# Nanobody substitutions against ribosomal protein uL23

The target is large ribosomal subunit protein uL23: MPSFDPRDLADLVRRPIVTEKATILMEQNKYTFEVIPKASKPEIKAAIEDLFQVKVVKVNTNLPPRKKRRVGKFIGYKPQYKRAIVTVAPGDEDKIRQVLFPEV

The starting nanobody, numbered sequentially along its chain: EVQLVESGGGLVQAGGSLRLSCAASGSISSALAVGWYRQAPGKQRVVVASIWASDFKIYSNSVKGRFTISRDNAKNTVYLQMNSLKPEDTAVYYCWLFRGASEKYWGQGTQVTVSS

The two are predicted to dock like this:
Amino acid sequence: MPSFDPRDLADLVRRPIVTEKATILMEQNKYTFEVIPKASKPEIKAAIEDLFQVKVVKVNTNLPPRKKRRVGKFIGYKPQYKRAIVTVAPGDEDKIRQVLFPEV
Amino acid sequence: EVQLVESGGGLVQAGGSLRLSCAASGSISSALAVGWYRQAPGKQRVVVASIWASDFKIYSNSVKGRFTISRDNAKNTVYLQMNSLKPEDTAVYYCWLFRGASEKYWGQGTQVTVSS
Repeated sequence: MPSFDPRDLADLVRRPIVTEKATILMEQNKYTFEVIPKASKPEIKAAIEDLFQVKVVKVNTNLPPRKKRRVGKFIGYKPQYKRAIVTVAPGDEDKIRQVLFPEV
Repeated sequence: EVQLVESGGGLVQAGGSLRLSCAASGSISSALAVGWYRQAPGKQRVVVASIWASDFKIYSNSVKGRFTISRDNAKNTVYLQMNSLKPEDTAVYYCWLFRGASEKYWGQGTQVTVSS
């Protein structure tokens, strides 16, 4: 079946980011999410549009550099995830905010 | 279709504790988010706490440090442990489950009343 499975959407989008900076962006109708590193902008757009039933007009992504982690003589990397800032069309704010905000 | 049934509400004195349970008729492990909101008479609903598929938890500022959300995916149950209850916590508490815009579910609610 070519339709997008809700479980696949949950796997792509890990959580909202609700830092002070992210909250300021919401005044500009921009919403920040943590997504899997391999998620592309078109995939993120499709996932957010399907999850929240909103129109996404822009997606900006940032994949931070991996941080090294030392444990004795072993060097490895912490898991990292991509940040996505999704700009939602005017008029669709309430559809996404109802899910994200603990305080209305 | 998922049905949600809340339990554990009641009358409690200020400073007391209650544990709310929400039994789901379907899997909660596939949900993007599950959580609780509350609504006091004549007021808008307020999201209290949510737990996301990544196990990331979000609390409203008014309950942070006092309430704890958890889930048991094997039992398809979401919990809200409410400690240090205050009269302002008095409301009907609803659990909710979100899989997408066409798959939003919530229960009928359970009354929590905190007396001074």

All structures and binding changes here come from computational prediction, and none has been measured.

## Design 1: F98W

Phe98, in the binder's CDR3, rests against target Leu51, Phe52 and Val99. The complex with F98W is predicted to be looser than with the starting sequence, which remains the working design. The variant has no reliable pose, though a plausible reading is that this hydrophobic patch cannot easily fit the larger indole.

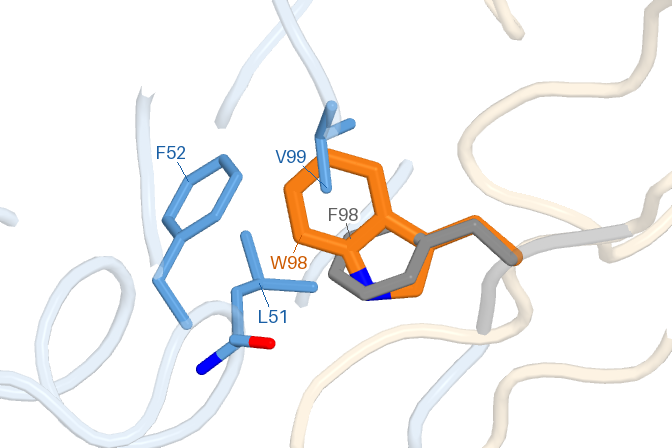
F98W overlaid on the earlier pose near target Leu51, Phe52 and Val99, with the old side chain gray, the new one orange and target residues blue. Dashes in these pictures mark polar contacts in a single prediction; the discussion ignores those that don't recur across predictions.

## Design 2: W52I

Trp52, in CDR2, lies against target Arg15, Pro16 and Leu100. W52I is predicted to underperform the working design by a wide margin, and no convincing complex emerges. In this sequence context, the smaller side chain may leave too much of that surface uncovered.

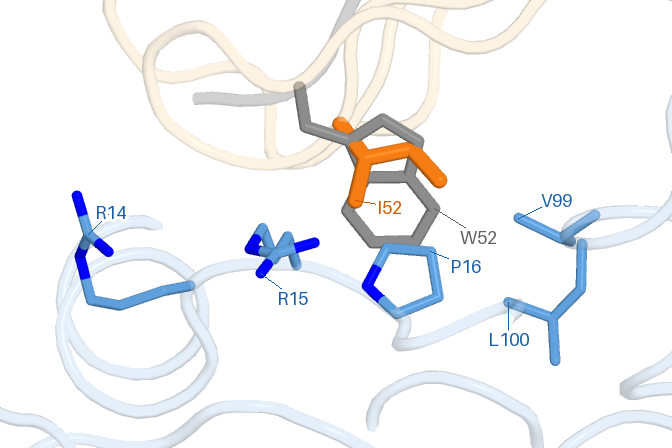
W52I overlaid on the earlier pose, with target Arg14, Arg15, Pro16, Val99 and Leu100.

## Design 3: A53R+I58Q+G100T

In CDR2, Ala53 has no steady contact and Ile58 touches target Pro16 and Pro102, while Gly100 in CDR3 only grazes target Leu51. Predicted affinity rises with A53R+I58Q+G100T, and this becomes the working design.

Arg53 forms a salt bridge with target Asp11, hydrogen bonds to the Arg7 backbone and leans on Ala10. Gln58 hydrogen bonds to the backbone of target Leu100, and Thr100 meets target Pro6 and Leu51. These additions seem to outweigh the loss of binder Asn61's hydrogen bond to target Glu103 and Phe98's contact with target Leu51, but no single substitution can be credited.

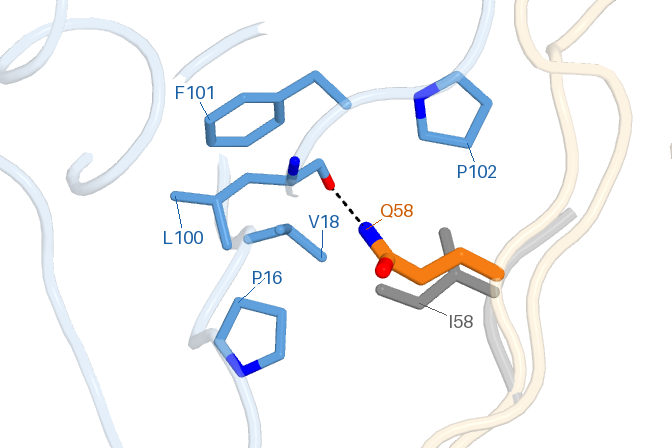
I58Q with target Pro16, Val18, Leu100, Phe101 and Pro102.

## Design 4: F56M

Phe56, in CDR2, covers target Arg15 and Pro16. F56M probably binds far more loosely than the working design, and its placement is uncertain. A flat ring may support this particular arrangement better than a flexible chain does.

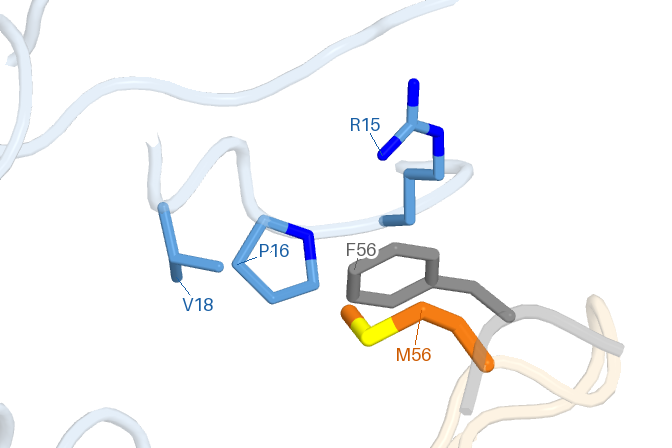
F56M with target Arg15, Pro16 and Val18.

## Design 5: S102R

Ser102, in CDR3, has no steady partner on the target. In this binder, S102R leaves predicted binding about the same and is not kept. Arg102 gains a salt bridge to target Asp50 and both touches and hydrogen bonds to Gln53, while binder Arg53 adds a bond to the target's Ala10 backbone. Exposed polar contacts may barely repay the cost of shedding water and ordering a long side chain.

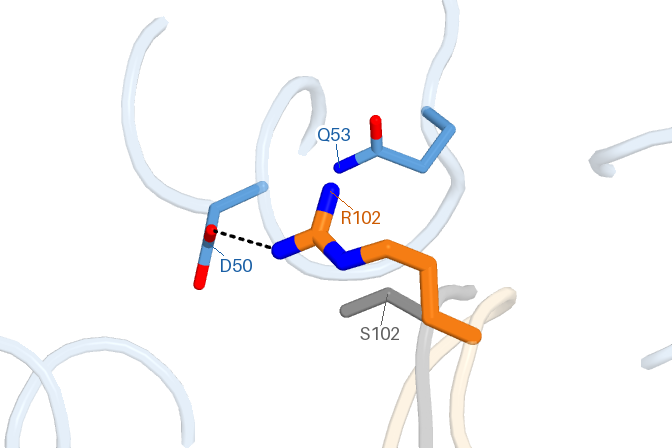
S102R with target Asp50 and Gln53.

## Design 6: L32F+R53S+K104H

Leu32, in CDR1, touches target Ala10, Leu51 and Phe52. Arg53 engages target Arg7, Ala10 and Asp11, and Lys104 in CDR3 has no steady contact. With L32F+R53S+K104H installed, the nanobody is expected to be a far inferior binder.

Phe32 trades target Phe52 for Val13, binder Phe98 regains target Leu51, and His104 stays unengaged. Ser53 bonds to the target's Ala10 backbone but cannot form the Asp11 salt bridge. That loss is a plausible contributor, although it is not isolated.

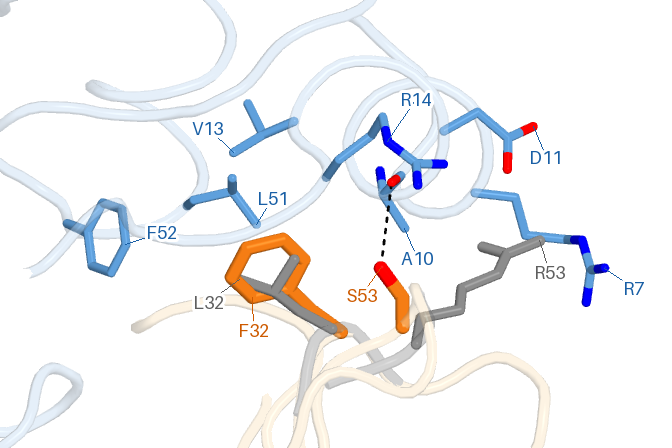
L32F+R53S with target Arg7, Ala10, Asp11, Val13, Arg14, Leu51 and Phe52.

## Design 7: W52D

Trp52 still sits against target Arg15, Pro16 and Leu100. The complex with W52D is predicted to be much looser than with the working design, and it has no dependable pose. Despite the nearby arginine, a short carboxylate probably suits the nonpolar proline and leucine poorly.

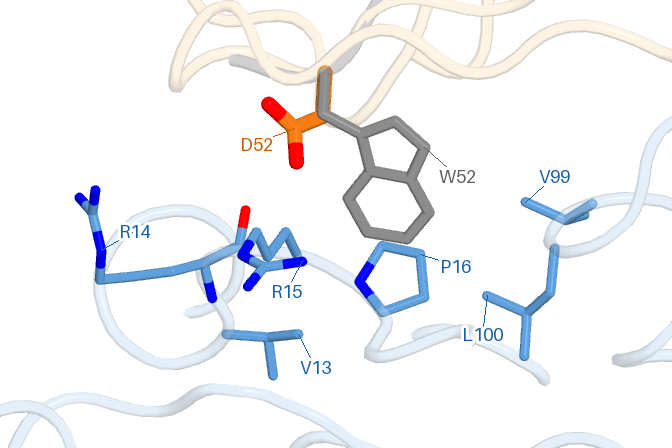
W52D overlaid on the earlier pose, with target Val13, Arg14, Arg15, Pro16, Val99 and Leu100.

## Design 8: F56N+F98Y+S102I

Phe56 contacts target Arg15 and Pro16, Phe98 contacts target Phe52 and Val99, and Ser102 is free. F56N+F98Y+S102I falls far behind the working design in predicted binding. The complex is too uncertain to show why, though putting polar groups at two hydrophobic contacts could be costly.

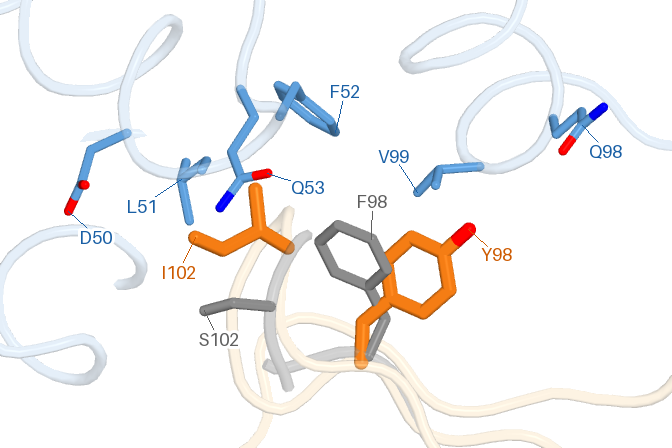
F98Y+S102I overlaid on the earlier pose, with target Asp50, Leu51, Phe52, Gln53, Gln98 and Val99.

## Design 9: W52I

Trp52 touches target Arg15, Pro16 and Leu100, now in a binder carrying Arg53, Gln58 and Thr100. For the W52I variant, predicted affinity rises, and it becomes the working design.

The pose shifts, seating Ile52 against target Pro16, Val99 and Leu100. Binder Leu32 reaches target Val99, and Arg53 bonds to the backbone of target Ala10 and Val13. Packing is lost between binder Ser54, Phe56 and Phe98 and target Arg14, Arg15 and Phe52, respectively. The same substitution fares badly in design 2, so the intervening changes presumably let the smaller residue settle into a new fit.

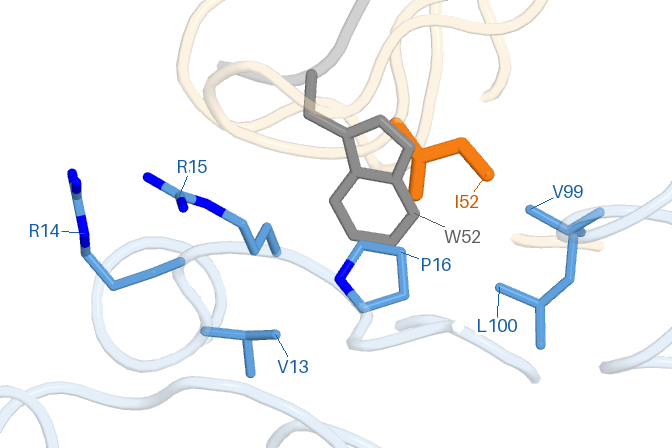
W52I with target Val13, Arg14, Arg15, Pro16, Val99 and Leu100.

## Design 10: A33I+F56M+S102R

Ala33, in CDR1, has no steady contact, Phe56 now rests on target Pro16 and Val18, and Ser102 brushes target Gln53. A33I+F56M+S102R is probably much looser than the working design. No trustworthy pose is available to explain the drop or assign it to one substitution.

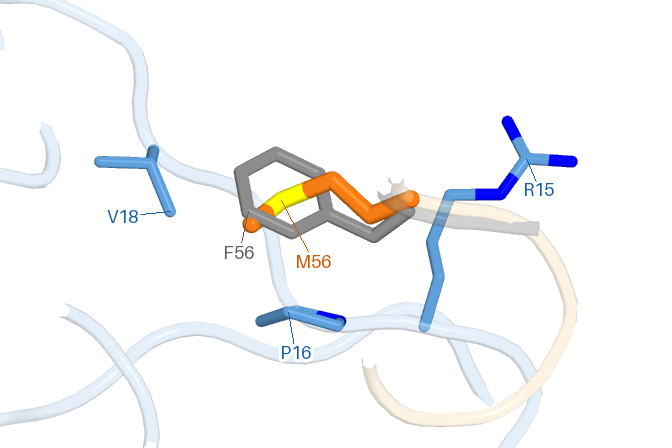
F56M overlaid on the earlier pose, with target Arg15, Pro16 and Val18.

## Design 11: S29Y+S50A+R53K+S102D

Ser29 in CDR1, Ser50 in CDR2 and Ser102 lightly touch target Asp11, Pro102 and Gln53, respectively. Arg53 bonds to the backbone of target Ala10 and Val13. In this binder, S29Y+S50A+R53K+S102D reduces predicted binding.

Tyr29 lies against target Asp11, which also gains a hydrogen bond from binder Ser30. Asp102 and binder Ala101 meet target Gln53, while Ala50 remains marginal. Lys53 keeps the bond to target Ala10 but merely touches Val13. Lysine may bridge backbone carbonyls less well than arginine, though the other substitutions could share the blame.

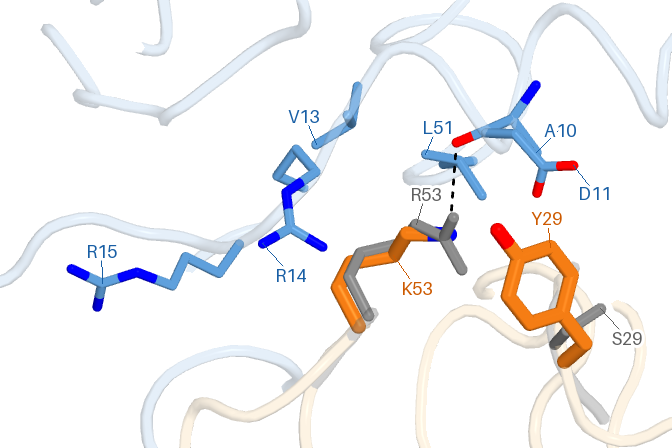
R53K+S29Y with target Ala10, Asp11, Val13, Arg14, Arg15 and Leu51.

## Design 12: K57I+Q58M+T100N+K104Q

Gln58 bonds to the backbone of target Leu100, and Thr100 touches target Leu51. Lys57 in CDR2 and Lys104 have no steady partners. With K57I+Q58M+T100N+K104Q installed, the nanobody is expected to be an inferior binder.

Met58 lies against target Leu100 and Pro102 without the hydrogen bond, Asn100 keeps target Leu51, and Ile57 and Gln104 remain free. Binder Ser54 loses its bonds to the target's Arg14 backbone, and Leu32 leaves target Val99. New packing by binder Phe56, Trp96 and Phe98 apparently fails to compensate.

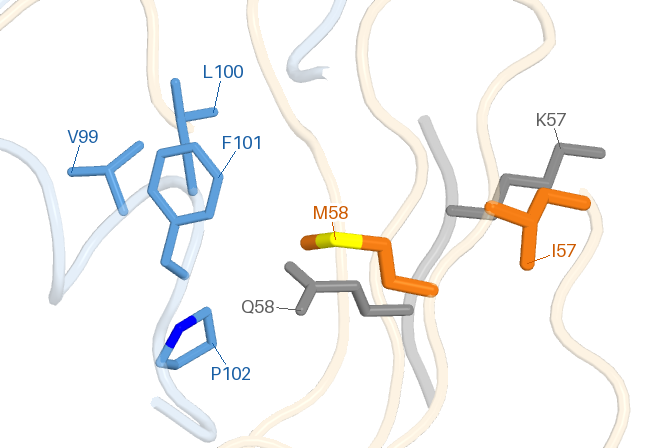
Q58M+K57I with target Val99, Leu100, Phe101 and Pro102.

## Design 13: I52V+F56Y+Q58L

Ile52 contacts target Pro16, Val99 and Leu100, Phe56 contacts target Pro16 and Val18, and Gln58 bonds to the target's Leu100 backbone. The complex with I52V+F56Y+Q58L is predicted to be far looser than with the working design, and its geometry is unresolved. Valine shortens a hydrophobic contact, tyrosine adds a hydroxyl and leucine cannot make glutamine's bond, so any of them might contribute.

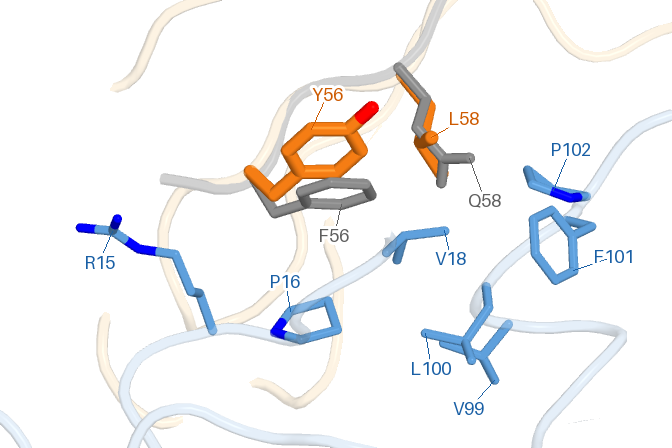
F56Y+Q58L overlaid on the earlier pose, with target Arg15, Pro16, Val18, Val99, Leu100, Phe101 and Pro102.

## Design 14: I52L

Ile52 sits among target Pro16, Val99 and Leu100. I52L is predicted to underperform the working design severely, with no credible pose. Leucine has the same size but branches farther from the backbone, which suggests that shape matters here as well as hydrophobicity.

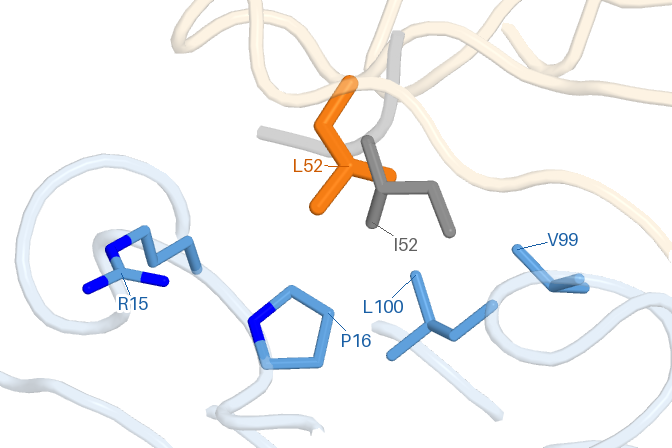
I52L with target Arg15, Pro16, Val99 and Leu100.

## Design 15: F56M+S102R+K104Q

Phe56 rests on target Pro16 and Val18, Ser102 grazes target Gln53, and Lys104 is unengaged. For the F56M+S102R+K104Q variant, predicted affinity stays roughly level, so the working design is unchanged.

Met56 keeps only target Pro16, Arg102 touches and hydrogen bonds to target Gln53, and Gln104 has no steady partner. Binder Phe98 gains target Phe52 and Val99, and Arg53 moves its packing from target Ala10 to Arg14. Meanwhile, Leu32 loses target Val99 and Ser54 loses a backbone bond to target Arg14. The gains and losses seem to cancel.

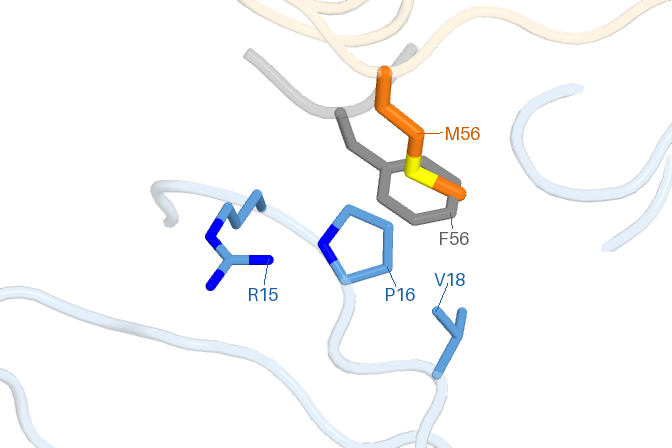
F56M with target Arg15, Pro16 and Val18.

## Design 16: F56M

The same Phe56, against target Pro16 and Val18, is now replaced alone. F56M probably binds much more weakly than the working design and yields no reliable complex. Comparison with design 15 suggests that Met56 is tolerated only with accompanying changes.

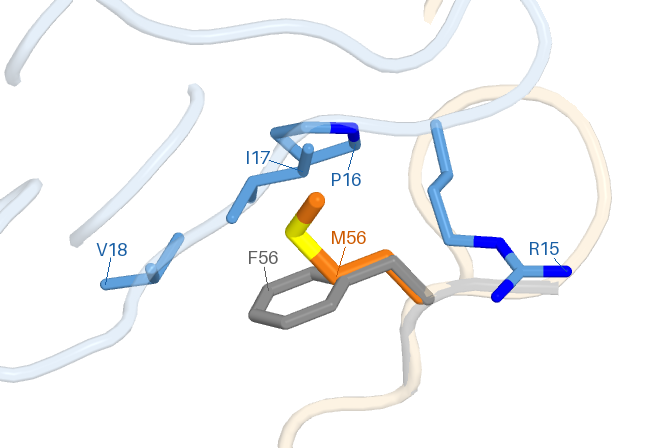
F56M overlaid on the earlier pose, with target Arg15, Pro16, Ile17 and Val18.

## Design 17: S102R

Ser102 makes only glancing contact with target Gln53. In this binder, S102R reduces predicted binding. Arg102 lies against target Gln53 but approaches the positively charged Lys95, and the Asp50 salt bridge seen in design 5 is absent. Repulsion in this pose may explain the difference.

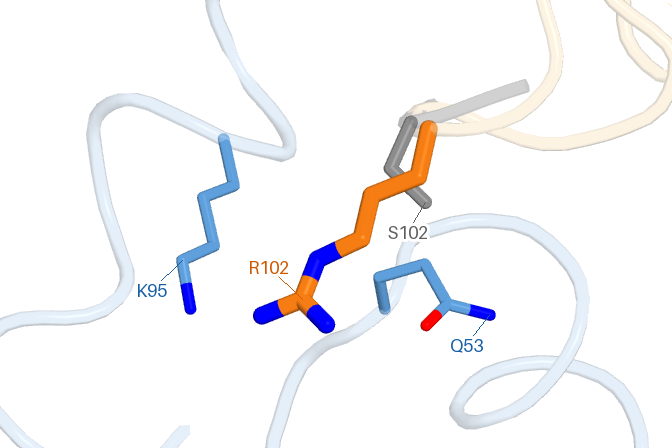
S102R with target Gln53 and Lys95.

## Design 18: A33I+F56M+S102R+K104Q

Ala33 and Lys104 lack steady contacts, Phe56 touches target Pro16 and Val18, and Ser102 skims target Gln53. With A33I+F56M+S102R+K104Q installed, the nanobody is expected to be a superior binder, and it becomes the working design.

The pose shifts again. Ile33 reaches target Val99 as Leu32 leaves it, Met56 spans target Arg15, Pro16 and Val18, and Arg102 rests on target Gln53. Binder Ile52 trades target Leu100 for Arg15, and Phe98 regains target Phe52. Arg53 gives up packing on target Ala10 and adds a bond to the Arg14 backbone.

Only A33I separates this sequence from design 15, so Ile33 helps in this context, probably through its hydrophobic contact. Only K104Q separates it from design 10, so Gln104 matters too. It has no steady target contact, and the interface does not explain its effect.

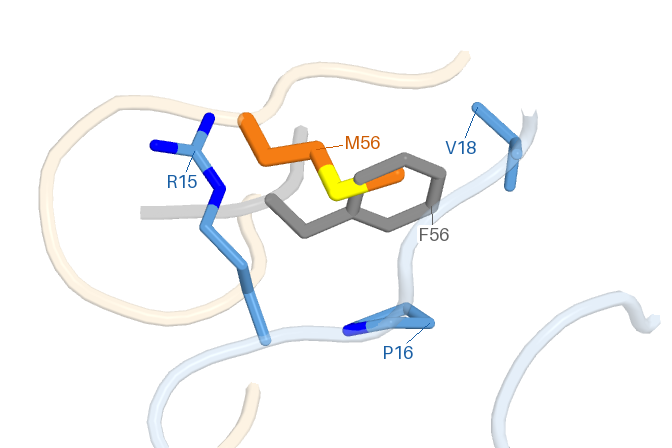
F56M with target Arg15, Pro16 and Val18.

## The resulting nanobody

Design 18 is the best overall, with a confidently modelled interface and far better predicted binding than the start. It carries A33I+W52I+A53R+F56M+I58Q+G100T+S102R+K104Q.

Its sequence is: EVQLVESGGGLVQAGGSLRLSCAASGSISSALIVGWYRQAPGKQRVVVASIIRSDMKQYSNSVKGRFTISRDNAKNTVYLQMNSLKPEDTAVYYCWLFRTAREQYWGQGTQVTVSS

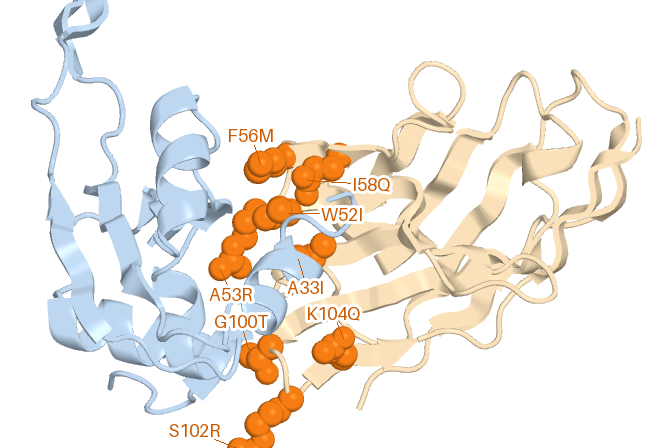
The whole final complex, with the target pale blue, the binder pale orange and side chains that differ from the start as orange spheres.

## What uL23 wants from a binder

The predictions favor hydrophobic cover over two target regions. Around target Leu51, Phe52 and Val99, binder Leu32, Ile33, Phe98 and Thr100 supply the packing, and Ala101 adds a backbone hydrogen bond to target Leu51. Along target Arg15, Pro16 and Val18, the cover comes from binder Ile52 and Met56. Framework Val47 adds a contact with target Pro102.

They also favor side chains that can bond to exposed target backbone. Binder Arg53 reaches the backbone of target Ala10, Val13 and Arg14 and pairs with Asp11, despite lying near Arg14's positive charge. Binder Gln58 reaches the backbone of target Leu100. Every design that replaces Arg53 or Gln58 is predicted to bind less well, although each has other substitutions too.

The predictions argue against tryptophan at binder position 98, aspartate or leucine at 52, and a positive charge close to target Lys95. Context matters throughout. Ile52 is favored only after A53R+I58Q+G100T, and Met56 and Arg102, neither helpful alone, belong to an improved design only alongside both Ile33 and Gln104.